Interviewer: The target is a DUF2249 domain-containing protein from Halorubrum: MELETTALERTDAPADRPVETLDVRELGPPEPLRQTLELLADLPDETVLVQRNDRAPQFLYPKLDDRGYAHETVETDDAVVTAIWDEEDDAGGADGTAEVGDR

The starting binder is a nanobody: EVQLLESGGGEVQPGGSLRLSCAASGFTISSYWMSWYRQAPGKQREWVSTITTDGSTYYAESVKGRFTISRDNAKNTLYLQMSSLRAEDTAVYYCARFDAGDDYYRGSPPGLVWGQGTLVTVKP

The predicted pose of the binder on its target:
Amino acid sequence: MELETTALERTDAPADRPVETLDVRELGPPEPLRQTLELLADLPDETVLVQRNDRAPQFLYPKLDDRGYAHETVETDDAVVTAIWDEEDDAGGADGTAEVGDR
Amino acid sequence: EVQLLESGGGEVQPGGSLRLSCAASGFTISSYWMSWYRQAPGKQREWVSTITTDGSTYYAESVKGRFTISRDNAKNTLYLQMSSLRAEDTAVYYCARFDAGDDYYRGSPPGLVWGQGTLVTVKP
């Protein structure tokens, strides 16, 4: 049984979305970065990706920012887990507010 | 125009050595993660080694201790020094630039810019 959803619940990632996981703890660069970005490009926009790494993926964060992905990293007992989701799903542009998008 | 041109491949006896070169043009090699990959006949292309922008080096387990990646920034050239070559090292070797930092759209996969390859044959 996998219990990766506990780590995901410690983040602000959207609930009730499909979740895809990628375990890169045994890979050397550039493969963790490459495989993560390739998978994100292939996944539907609503899917949350959960990456399991042996350390914080510091080179990944600016690439996620440039591509409009939100992300949050938490440490667990056996992994450094990064949740990644579409920033438009997170921020959404706040279309319902009168101050943003009105007129 | 971005181009990568590998050279230095050839035939060598088991236990021998070769140095592969990859001349890069159209970009500054030290500004990108640069890698070597290889493809043996009938097999998928596999990662061999990487040098990152800060100069850190990484190796697949199958080549650790036998291969050394390096670069010469003045010549804009990537190298792979191969020693203690074995029959299983026979492959076409490819230089690659990891192309992930300038992709502003999510529908495009990140990619590698590939060279043409250079054949290394380890003969009995």

How does it sit?

Designer: Every structure and outcome here is computed, and none is measured. Numbering runs sequentially along each chain. The binder's W33, Y37, W47, T50 and Y58 gather around the target's G28 to E31, where a loop enters a helix. In the binder's CDR3 loop, F98, P110 and L112 cover target helix residues L33, R34 and L37, while R106 forms a salt bridge with target D86.

Interviewer: True or false: T to L at binder position 50 would boost affinity.

Designer: False; predicted affinity stays about level. This CDR2 threonine hydrogen-bonds to the backbone of target P29. Leucine cannot, but it rests against target P29 and P30, and binder W47 picks up a bond to that backbone, perhaps compensating. The starting design remains the running best.

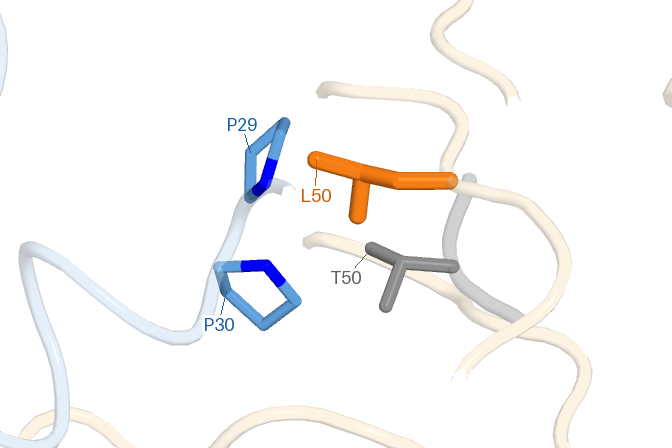
T to L at position 50, with the old side chain gray, the new one orange, and target P29 and P30 blue. The close-ups each come from a single predicted structure, whose polar contacts are dashed; the description keeps to bonds found in a majority of the models.

Interviewer: Does Y to R at position 58, with G to L at 107, strengthen or weaken the complex?

Designer: It weakens the modelled complex, so neither stays. In CDR2, Y58 lies against target P29, while G107 in CDR3 only grazes target A41. The variant has no reliable pose, so contacts cannot explain the loss.

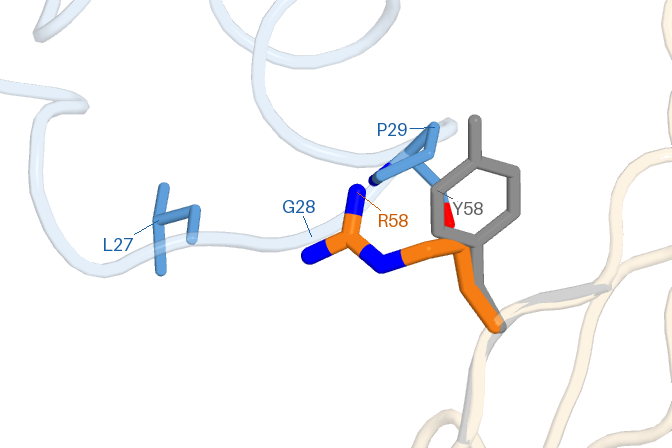
Y to R at position 58, overlaid on the earlier pose beside target L27, G28 and P29.

Interviewer: Is F to Q at position 98 deleterious to binding?

Designer: Yes, it is predicted to be, and F98 stays. Its ring lies against target L33 and R34. The variant cannot be placed with confidence, but polar glutamine probably makes a poor substitute for that broad nonpolar face.

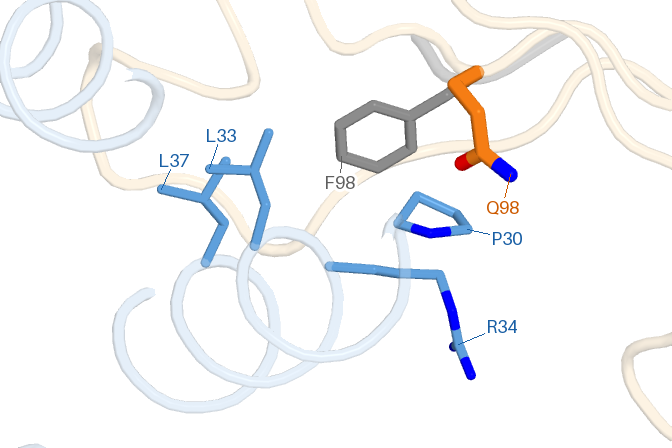
F to Q at position 98, overlaid on the earlier pose beside target P30, L33, R34 and L37.

Interviewer: If P to K at position 109 were made, would binding suffer?

Designer: No, predicted binding actually improves. The CDR3 proline hardly reaches target A41. Lysine lies along target E38 and A41 and forms a salt bridge with D42, so a long, positive side chain seems to suit this acidic stretch of helix. This becomes the running best.

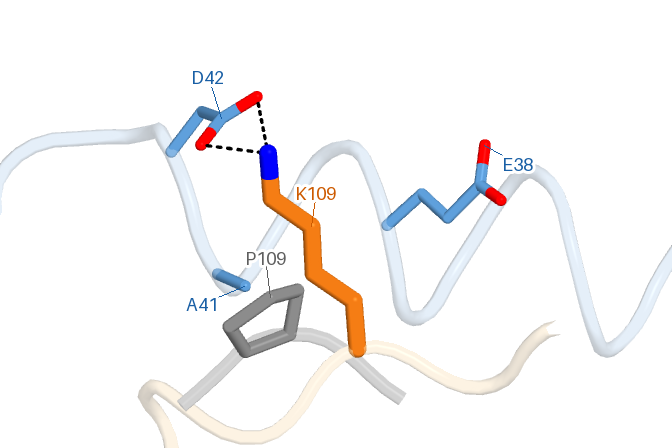
P to K at position 109, beside target E38, A41 and D42.

Interviewer: True or false: A to L at position 100, with Y to G at 104, would raise affinity.

Designer: True, computed affinity rises, and both CDR3 mutations carry forward. Leucine settles against target K63, which alanine only brushes, while glycine gives up tyrosine's packing on target D66. Binder D102 gains a salt bridge with target K63, though it nears the like-charged D66. This step cannot separate the two mutations' effects.

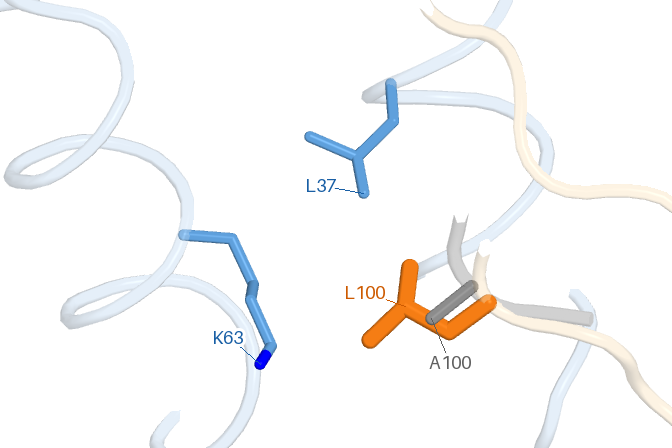
A to L at position 100, beside target L37 and K63.

Interviewer: Does D to Q at position 102, with K to N at 109, strengthen or weaken the complex?

Designer: It weakens it in the prediction, so both are dropped. Glutamine trades the salt bridge to target K63 for a backbone hydrogen bond. Asparagine loses the bridge to target D42 and merely skims E38. Either lost charge pair could be responsible.

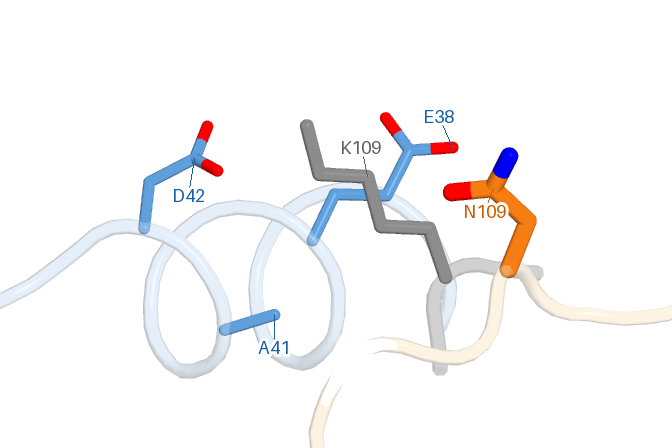
K to N at position 109, beside target E38, A41 and D42.

Interviewer: Is L to D at position 112 deleterious?

Designer: Yes, severely so for predicted binding, and leucine stays. Aspartate replaces packing against target R34 with a salt bridge to it. That apparently fails to repay the lost nonpolar contact and the cost of stripping water from a charge.

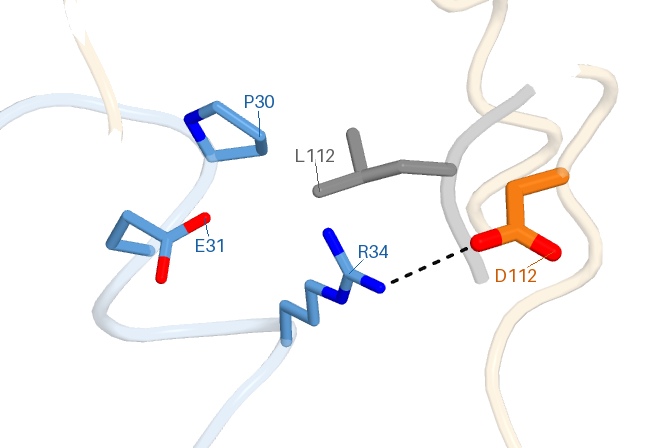
L to D at position 112, beside target P30, E31 and R34.

Interviewer: With Y to W at position 105 and R to Y at 106, would binding suffer?

Designer: Yes, it is expected to, and neither is kept. Tryptophan swaps a faint touch on target R67 for packing on L37. But binder R106 bridges to target D45 and D86 and hydrogen-bonds to the backbones of R67 and G68, whereas tyrosine holds no lasting contact. That loss may outweigh the gain, though neither mutation is tested alone.

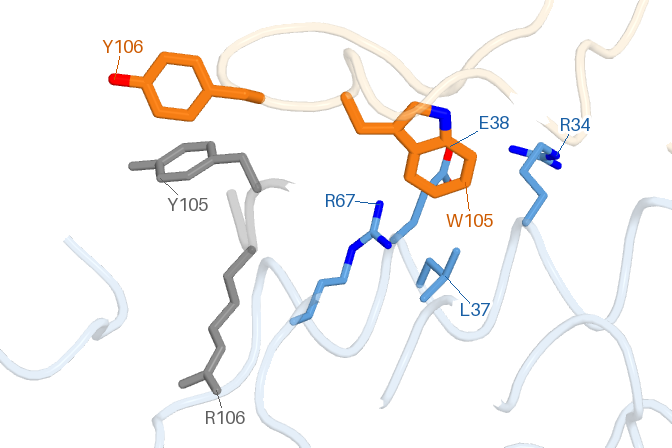
R to Y at position 106 and Y to W at 105, with the old binder overlaid on the new pose, beside target R34, L37, E38 and R67.

Interviewer: True or false: L to Y at position 112 would boost affinity.

Designer: False; modelled affinity falls, and leucine remains. Tyrosine keeps the contact with target R34, adds P30 and hydrogen-bonds to E31, so the contacts don't explain the decline.

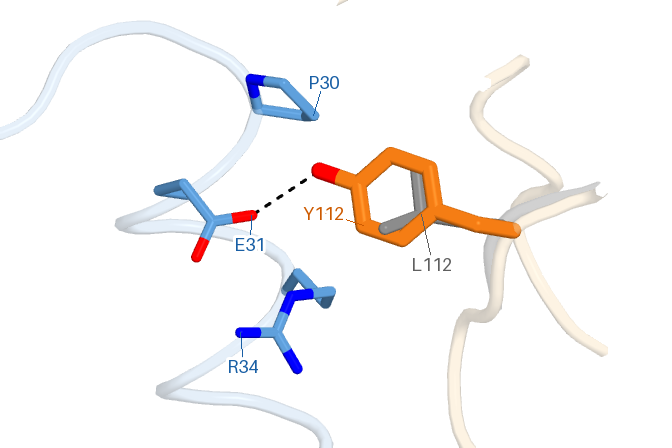
L to Y at position 112, beside target P30, E31 and R34.

Interviewer: Does G to P at position 101 strengthen or weaken the complex?

Designer: It strengthens the predicted complex and joins the running best. Glycine has no stable target contact, whereas with proline there is a backbone hydrogen bond to target R67. Binder W33 also gains packing on target L33. Proline restricts backbone motion and may hold CDR3 in a shape that fits.

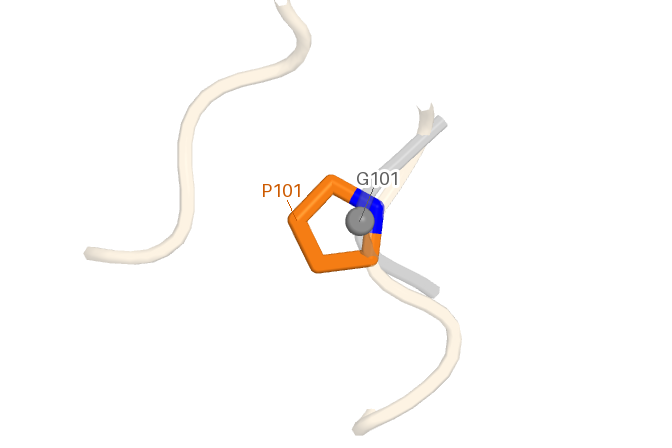
G to P at position 101, with no target residue near enough to draw.

Interviewer: Is T to D at position 50 deleterious?

Designer: Yes, computed binding weakens, so threonine stays. Aspartate still touches target P29 but loses the backbone bond and pairs with target R55. The pose shifts, and binder Y37 loses its hydrogen bond to target E31. The new charge may draw the binder out of a better arrangement.

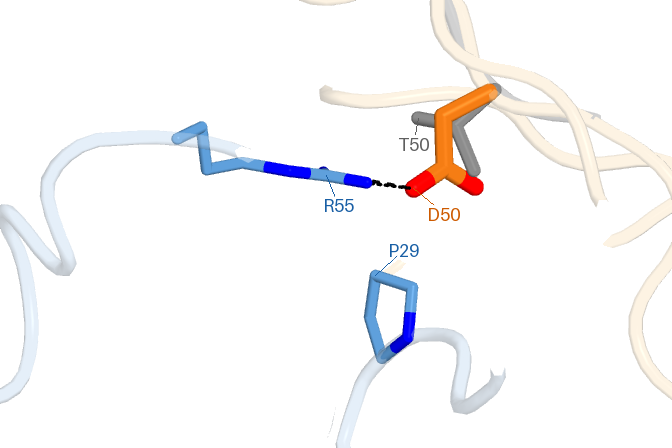
T to D at position 50, with the old binder overlaid on the new pose, beside target P29 and R55.

Interviewer: If the step were F to W at position 98 with L to K at 112, would binding suffer?

Designer: Yes, predicted binding suffers greatly, and both are discarded. Binder F98 now covers target P30, L33 and R34, with L112 also against R34. No dependable pose emerges for the variant. A crowded ring or repulsion between lysine and target R34 is plausible, but unproven.

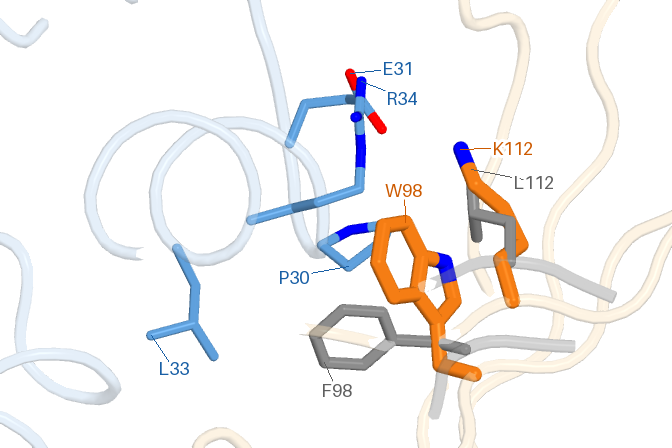
F to W at position 98 and L to K at 112, overlaid on the earlier pose beside target P30, E31, L33 and R34.

Interviewer: True or false: F to E at position 98, with K to P at 109, would raise affinity.

Designer: False; expected affinity drops sharply, leaving the running best unchanged. The pose is uncertain, but the mutations remove both the ring against target L33 and the charge paired with target D42, and both losses may matter.

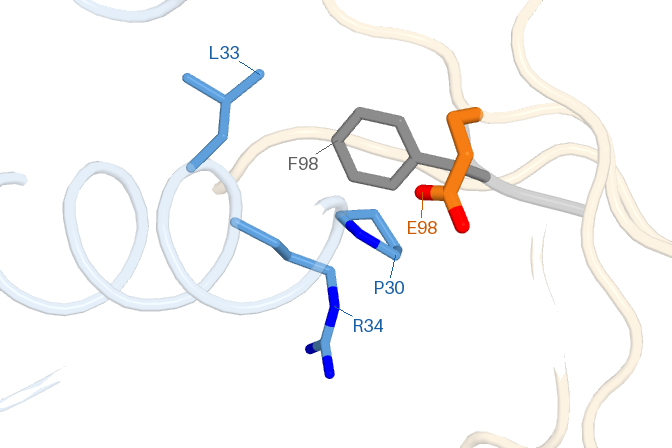
F to E at position 98, beside target P30, L33 and R34.

Interviewer: Does W to S at position 33, with F to Y at 98, strengthen or weaken the complex?

Designer: It greatly weakens the modelled complex, so neither carries forward. In CDR1, W33 spans target P29, P30, L33 and F59, while serine reaches only P30. Tyrosine hydrogen-bonds to target E31 but leaves L33 and R34. Thinner packing at either position could account for it.

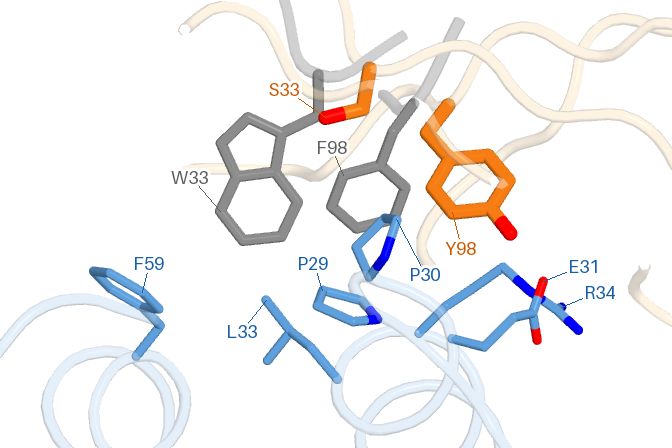
W to S at position 33 and F to Y at 98, beside target P29, P30, E31, L33, R34 and F59.

Interviewer: Is F to E at position 98, with Y to D at 105, deleterious?

Designer: Yes, strongly so in the prediction, and neither stays. Glutamate forms a salt bridge with target R34 but gives up the ring's packing. Position 105 loses its backbone hydrogen bond to target R67. The new charge pair seems unable to offset those losses.

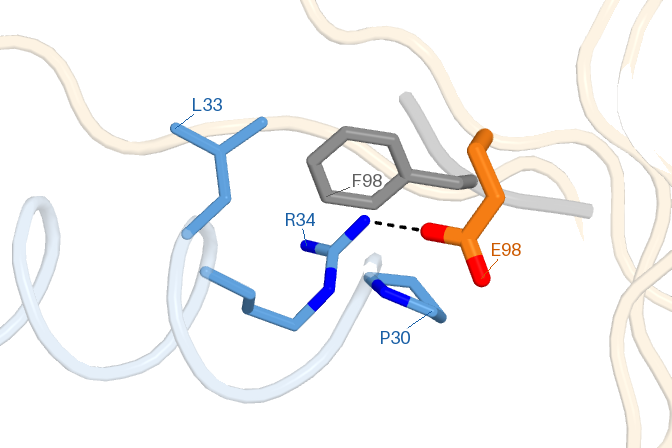
F to E at position 98, with target P30, L33 and R34.

Interviewer: If F to L at position 98 were made alone, would binding suffer?

Designer: Yes, computed binding suffers badly, so phenylalanine stays. Leucine keeps target P30 but loses L33 and R34. Being nonpolar is apparently not enough here without the ring's reach and flat shape.

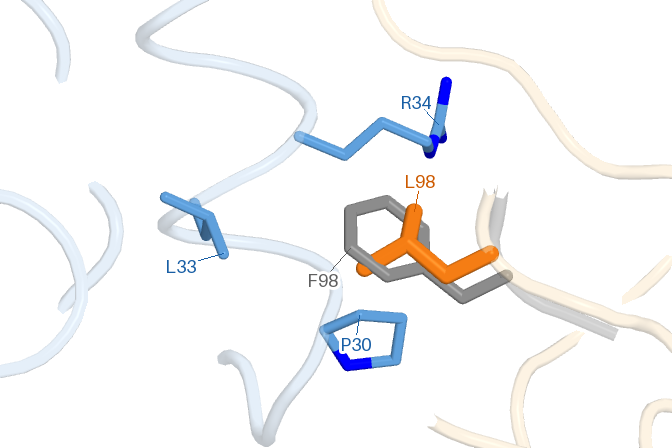
F to L at position 98, beside target P30, L33 and R34.

Interviewer: Which design is best overall?

Designer: The one carrying A to L at position 100, G to P at 101, Y to G at 104 and P to K at 109. It is predicted to bind far better than the start, with moderate confidence in its interface: EVQLLESGGGEVQPGGSLRLSCAASGFTISSYWMSWYRQAPGKQREWVSTITTDGSTYYAESVKGRFTISRDNAKNTLYLQMSSLRAEDTAVYYCARFDLPDDGYRGSKPGLVWGQGTLVTVKP

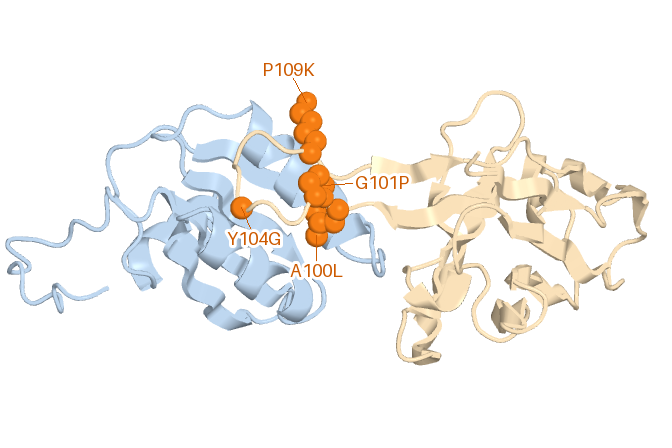
The whole final complex, with the target pale blue, the binder pale orange and the changed side chains as orange spheres.

Interviewer: What does this target want from a binder?

Designer: The predictions favor aromatic cover over target P29, P30 and L33, supplied by binder W33 and F98, with leucine at 112 against target R34. Binder Y37 and W47 add hydrogen bonds nearby, and position 50 accepts threonine or leucine. Long, positive side chains suit the acidic patches, with binder K109 facing target D42 and binder R106 facing target D45 and D86. Within CDR3, proline at 101 is favored, as are leucine at 100 and glycine at 104 taken together.

The predictions argue against replacing F98, removing those positive charges, or putting aspartate at 50 or 112. On this surface, a new salt bridge or hydrogen bond is a poor trade when it disturbs existing packing.